# Side-chain swaps in a minibinder against GEO07854p1

A site that mixes hydrocarbon with charge poses a chemical problem: a binder must cover the nonpolar side chains while compensating any polar groups that it takes out of water. The target, GEO07854p1 from the melanogaster subgroup, presented such a site, with leucines, isoleucines and methionines lying among many aspartates and glutamates.

Target sequence: MEDDEKMDIMRKAFQMFDTQKTGFIETLRLKTILNSMGQMFDDSELQALIDDNDPEDTGKVNFDGFCSIAAHFLEEEDAEAIQKELKEAFRLYDREGNGYITTSTLKEILAALDDKLSSSDLDGIIAEIDTDGSGTVDFDEFMEMMAGE

Starting minibinder, 94 residues: SEEAEWLAHMDDLLEQVRAKIRALSKVGVDTKAFYRIFRKFERKAAEIKEEARRGDPDALRKIRYLVIRLKLFLFIATIRHAAAVAELRRLGFN

Structure prediction before any mutation:
């Protein structure tokens, strides 16, 4: 689902529940609205997002606040799917099950994918990934590299 | 300039990833998660381009890091595509 389609879905959901065109939706209704968008979630997780987007506890959010909350759950769903795909990819590189990929293996992969990167370029980039100089990248670091911000 | 070359390389990788995701769709792979990550890369690339235009001294490092993420993602998508094609051939599709 592309970002334009995601924004359309969020806009339509907001408009459906803001029937009087106030520009706000009551936070008490957010669970119902998100469920109508097909989202499943932990109630405490939703409350934390409400607290972040309604810090003065007014009991309502505007469209921007709604989008921030809704986008979190859409991104989390994608993260779960991506974690599954990336776990399988990680296992291709860590066949012995050591829990890490060596930076030399990573360098070989990157060099094979692009002939514009010199060995010096690759060394610099890998040094940014391997900040502690361990010579390895574990799955959590791999996930953050691939799906993190 | 070095920055301009890296920006062009980043844009080229974005297009290669987009094309690979389309190829995945054509061989029956559910690409929802792939597109979601690709859109995050596009947003990050747009942010980095704006920061570079404003003279952010850290822009080149951010560009290089996103290039690495794009390359790894492209490799993952490429392997997934090859596996999907092999599965279609096993089932008798060409």
């Amino acid at each position: 689902m592309e970002d334009d389609e995601k924004m359309d879905i969020m806009r339509k959901a907001f408009q459906m529940f803001d029937t009087q065109k106030t520009g706000f939706i009551e936070t008490l209704r957010l669970k119902t609205i998100l469920n109508s968008m097909g989202q499943m979630f932990d109630d405490s997780e939703l409350q934390a997002l409400i607290d972040d987007n309604d810090p003065e506890d007014t009991g309502k959010v505007n469209f921007d606040g709604f989008c921030s909350i809704a986008a979190h759950f859409l991104e989390e769903e994608d993260a779960e799917a991506i974690q599954k795909e990336l776990k399988e990819a990680f296992r291709l590189y860590d066949r012995e099950g050591n829990g890490y990929i060596t930076t030399s293996t990573l360098k070989e992969i990157l060099a094979a994918l692009d002939d514009k990167l010199s060995s010096s370029d690759l060394d610099g980039i890998i040094a940014e990934i391997d900040t502690d100089g361990s010579g390895t990248v574990d799955f959590d670091e791999f996930m953050e590299m691939m799906a993190g911000e | 300039s070095e920055e301009a070359e890296w920006l062009a390389h980043m844009d080229d990788l974005l297009e290669q990833v987009r094309a690979k995701i389309r190829a995945l769709s054509k061989v029956g792979v559910d690409t929802k998660a792939f597109y979601r990550i690709f859109r995050k890369f596009e947003r990050k690339a747009a942010e980095i381009k704006e920061e570079a235009r404003r003279g952010d001294p850290d822009a080149l490092r951010k560009i290089r890091y996103l290039v690495i993420r794009l390359k790894l993602f492209l490799f993952i998508a490429t392997i997934r595509h090859a596996a999907a094609v092999a599965e279609l051939r096993r089932l008798g599709f060409n």

All structures and binding outcomes described here were predicted by computer, and none was measured in an experiment. Each design made one swap in the parent, meaning the best binder up to that point.

## Helices 3 and 1 against the target's loops

The R69W swap in helix 3 underperformed the starting design in silico. Neither version could be placed reliably on the target, so no contacts were available to explain the difference.

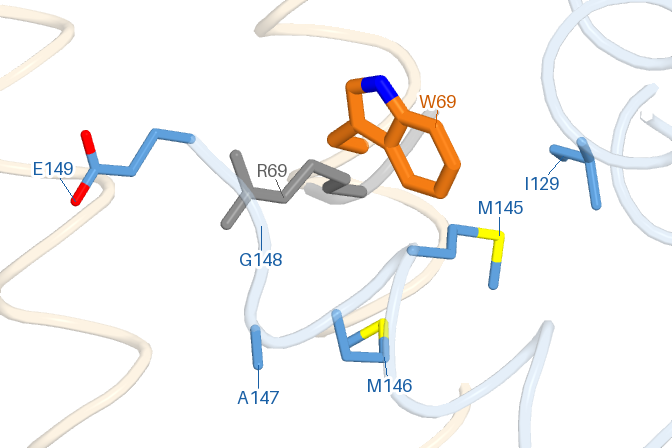
The R69W swap is shown with the old side chain gray, the new one orange, and target residues Ile129 and Met145 through Glu149 blue. The close-ups each come from a single predicted structure, whose polar contacts are dashed; a bond that most other predictions lack is treated as absent in the text.

With K71N, also in helix 3, the design far outperformed the start in silico and became the parent. The binder now took a defined position, with Asn71 resting against the target's loop residue Asp114 and hydrogen bonding to it. Lysine might seem the natural partner for an aspartate, but a short, neutral amide may have fitted this spot better.

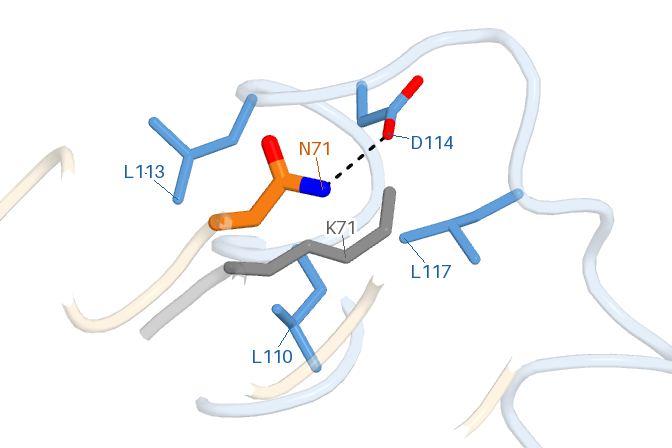
The K71N swap is shown with target residues Leu110, Leu113, Asp114 and Leu117.

In helix 1, H9N was predicted to destabilize the complex. His9 had lain against the target's Asp114 and Lys116 and hydrogen bonded to the aspartate. Asn9 kept that bond and the lysine contact but lost the packing against Asp114. The binder also shifted, and its Trp6 exchanged target Lys116 for Asp121. The histidine ring apparently supplied more than a hydrogen bond.

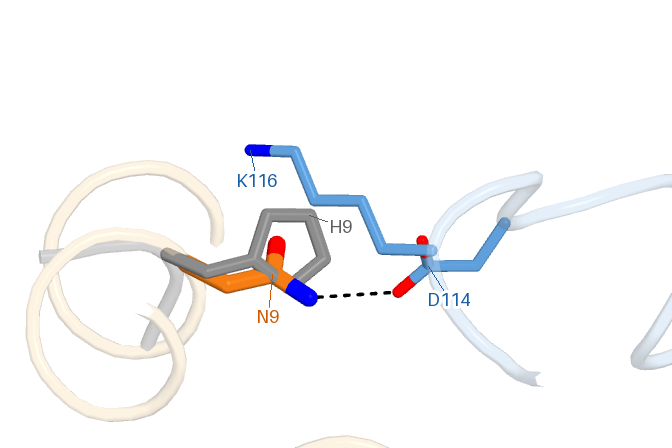
H9N appears beside target Asp114 and Lys116, with the old binder superimposed on the new pose.

The V67E design, altered in helix 3, underperformed the parent by a wide margin in silico. Val67 had sat against the target's Leu117, whereas the glutamate variant had no dependable binding position. A carboxylate beside leucine would probably lose water without gaining a polar partner.

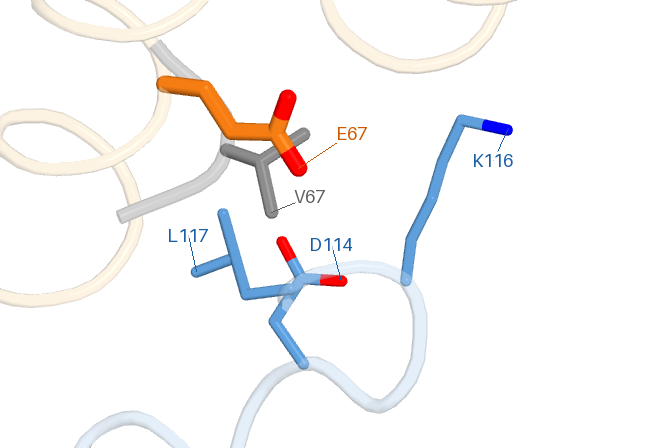
The V67E swap is drawn with target residues Asp114, Lys116 and Leu117.

Back in helix 1, H9S underperformed in silico. Serine made no lasting contact in place of those between histidine and target Asp114 and Lys116, and the binder's Val67 also came away from target Leu117. Together with the asparagine result, this suggested that smaller polar groups could not cover the loop as the ring did.

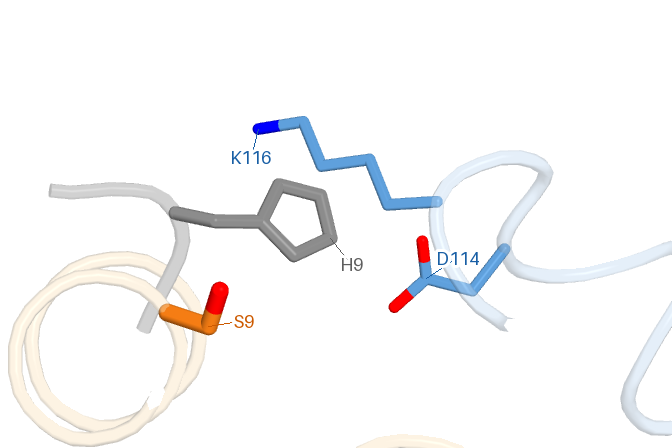
The H9S swap is shown with target residues Asp114 and Lys116.

## Helix 2 and the contact with the target's C-terminus

A33P, in helix 2, left predicted stability about the same, and alanine was retained. Ala33 had touched the target's Ala81, and proline reached Ile82 as well. Elsewhere, binder Ile37 gained contact with target Leu86, while binder Arg36 stopped packing against target Asp78. The rearrangement brought no evident net benefit.

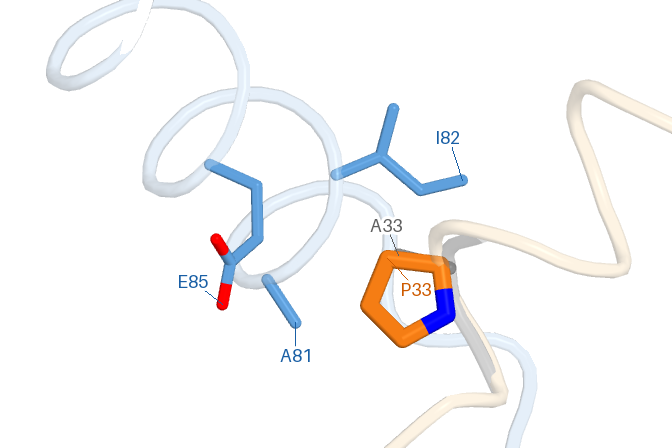
A33P appears with target Ala81, Ile82 and Glu85, with the old binder superimposed on the new pose.

The helix 3 swap R69M was predicted to destabilize the complex severely. Arg69 had donated hydrogen bonds to the backbone of Met145 and Gly148, near the target's C-terminus. With methionine, the binder's placement became uncertain, plausibly because a thioether cannot supply those bonds.

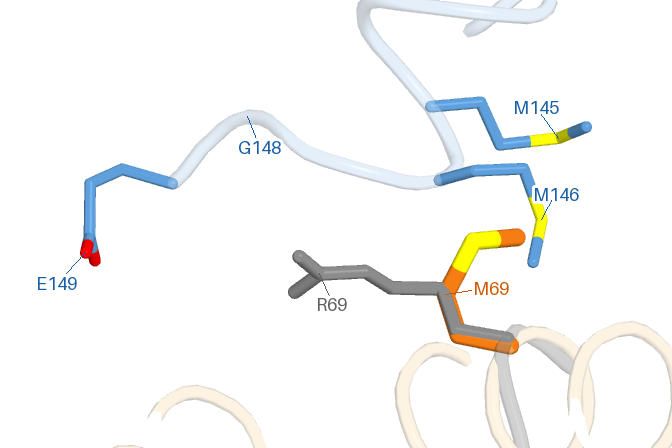
R69M appears with target Met145, Met146, Gly148 and Glu149, with the variant superimposed on the earlier design's pose.

R69W, now made in the parent carrying Asn71, underperformed in silico. Tryptophan replaced arginine's backbone hydrogen bonds with nonpolar contacts to the target's Ile129, Phe142, Met145 and Met146. The binder moved, and its Arg36 lost a salt bridge to target Asp78. The large ring may have compensated in part where methionine could not, but neither matched arginine.

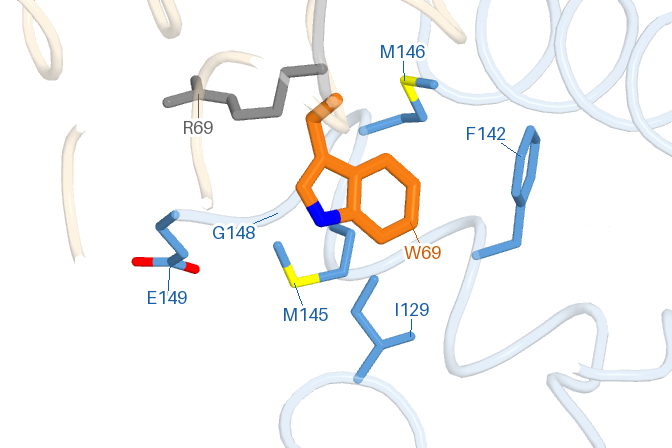
The R69W swap is drawn with target residues Ile129, Phe142, Met145, Met146, Gly148 and Glu149.

The helix 2 swap R36Q was predicted to stabilize the complex greatly and was carried forward. Arg36 had touched the target's Met1 and Asp78, forming a salt bridge with the latter. Gln36 instead lay against target Glu77 and hydrogen bonded to the backbone of Glu76 and Asp78. Binder Ala33 also gained contact with target Ile82 and Glu85, and binder Arg18 paired with target Asp42. Even at this acidic loop, a fit to the backbone seemed more valuable than an opposite charge.

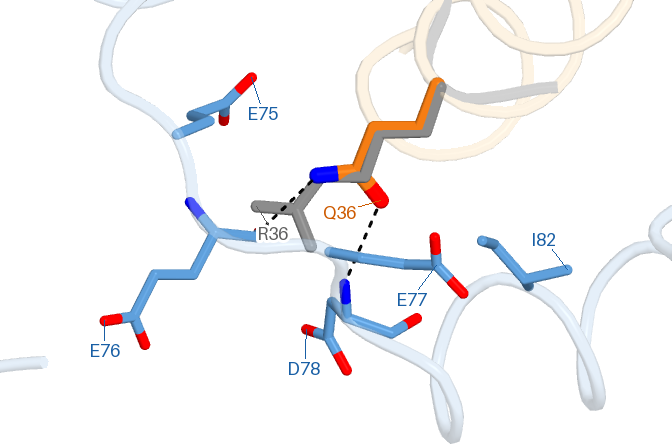
R36Q appears with target Glu75 through Asp78 and Ile82, with the old binder superimposed on the new pose.

## The face of helix 3 and the interface rim

The V67I design performed on a par with the parent in silico and was not kept. Isoleucine met the target's Leu117 just as valine had, consistent with a position that accepted either branched hydrocarbon but gained nothing from the extra carbon.

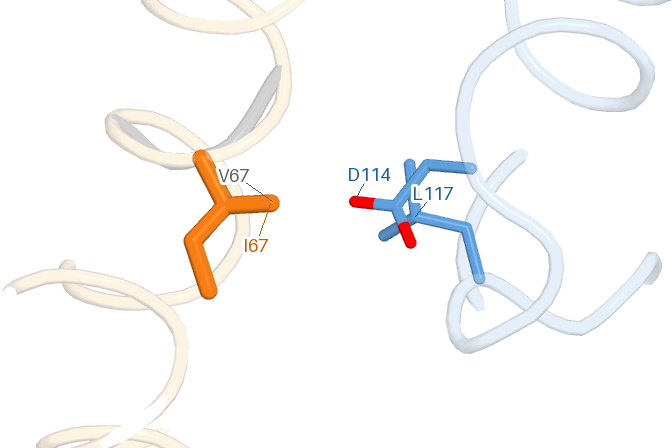
The V67I swap is shown with target residues Asp114 and Leu117.

K26R, in helix 1, made no appreciable difference to predicted stability, so Lys26 stayed. Neither side chain engaged the target consistently. The salt bridge from binder Arg18 to target Asp42 disappeared here, as it had with V67I, which suggested that this pairing contributed little.

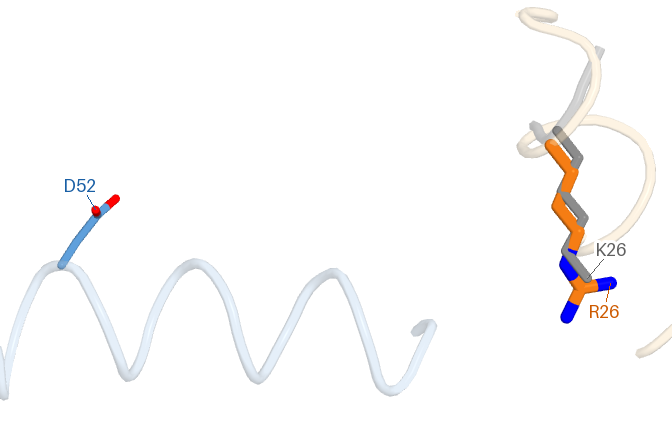
The K26R swap is drawn with target residue Asp52.

With F75D in helix 3, the design outperformed the parent in silico and replaced it. Phe75 had leaned on the target's Tyr93 and Leu113. Aspartate preserved the leucine contact and formed a hydrogen bond to the tyrosine, which in turn lost its bond to the backbone of binder Leu72. A carboxylate is a good acceptor for a tyrosine hydroxyl, and that pairing may have outweighed the loss of the aromatic ring.

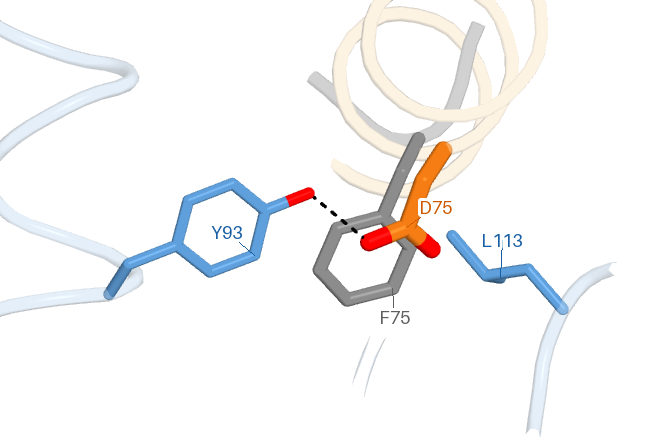
The F75D swap is shown with target residues Tyr93 and Leu113.

R64K, on the same helix, was predicted neither to stabilize nor to destabilize the complex, and the parent stood. Lysine reproduced arginine's packing and salt bridge with the target's Asp121, so either positive group appeared sufficient.

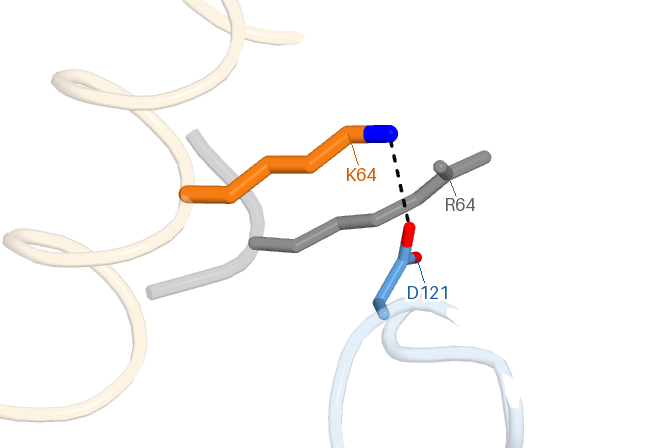
The R64K swap is drawn with target residue Asp121.

The Y35R design, altered in helix 2, roughly matched the parent in silico and was set aside. Tyr35 had only grazed the target's Glu45, whereas arginine reached target Met40 and formed a salt bridge with Glu75. The added contacts did not explain the level result, although the cost of desolvating an ion pair can cancel its attraction.

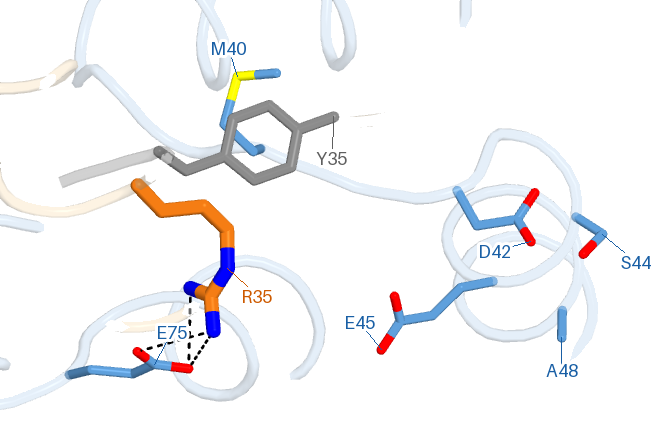
The Y35R swap is shown with target residues Met40, Asp42, Ser44, Glu45, Ala48 and Glu75.

After R61K in helix 3, predicted stability was essentially unchanged, and Arg61 remained. Both residues formed a salt bridge with the target's Glu128, and lysine also lay against it. As at binder position 64, the shape of the cation seemed to matter little.

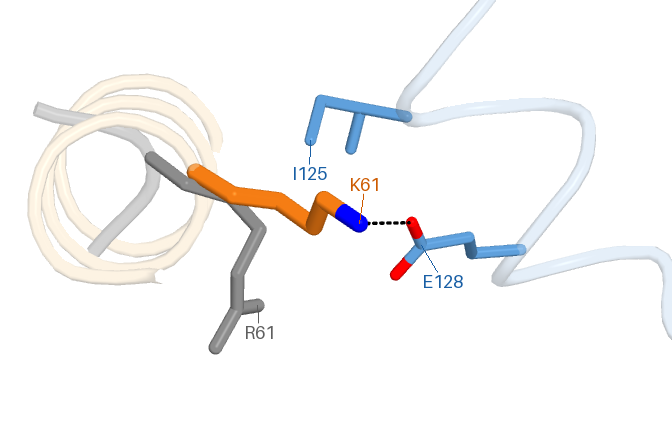
The R61K swap is drawn with target residues Ile125 and Glu128.

I68A, also in helix 3, was predicted to stabilize the complex and was adopted. Ile68 had contacted the target's Leu110, Leu117, Leu122 and Ile125, of which alanine kept only Leu110 and Ile125. Meanwhile, binder Lys40 gained a hydrogen bond to the backbone of target Ala147, and binder Tyr65 traded target Met145 for Glu128. The smaller side chain may have relieved crowding and let the helices settle against the target.

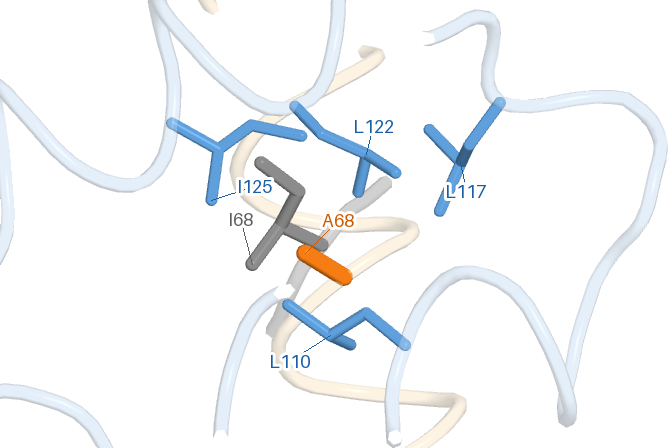
The I68A swap is shown with target residues Leu110, Leu117, Leu122 and Ile125.

## The interface as a whole

The best design of the series combined K71N, R36Q, F75D and I68A. It far outperformed the start in silico, and its interface was modelled with confidence.

Final sequence: SEEAEWLAHMDDLLEQVRAKIRALSKVGVDTKAFYQIFRKFERKAAEIKEEARRGDPDALRKIRYLVARLNLFLDIATIRHAAAVAELRRLGFN

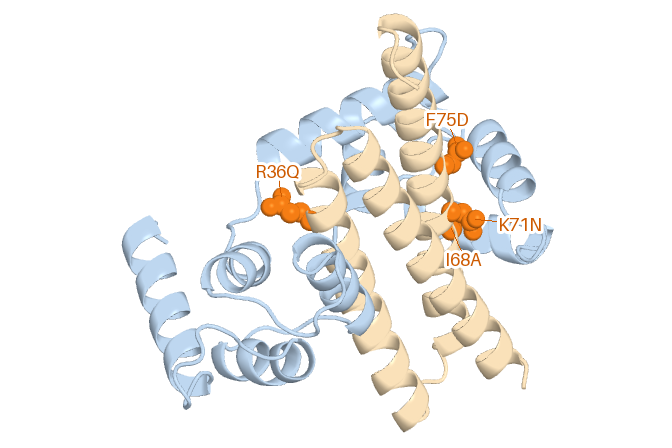
The whole final complex is shown with the target pale blue, the binder pale orange, and side chains that differ from the start as orange spheres.

The predictions favored a binder that laid helix 3 along the target's hydrophobic surface. Binder Leu72, which was never varied, met target Tyr93, Leu106, Leu110, Met145 and Met146. Nearby, the preferred binder residues were a small alanine at position 68 and a branched hydrocarbon at 67.

Around that core, the predictions favored specific hydrogen bonding groups on the binder: asparagine at 71 and histidine at 9 for target Asp114, aspartate at 75 for target Tyr93, glutamine at 36 for the backbone of the acidic loop, and arginine at 69 for the C-terminal backbone. Either arginine or lysine served at binder positions 61 and 64, opposite target Glu128 and Asp121.

The choices predicted to be poorer were glutamate at binder position 67, hydrophobic replacements at 69, smaller polar residues at 9, and a return to Lys71, Arg36, Phe75 or Ile68. Despite the target's acidic and nonpolar character, positive charge or hydrophobic bulk alone did not ensure better computed binding, and the predictions favored side chains whose size and hydrogen bonding suited their immediate partners.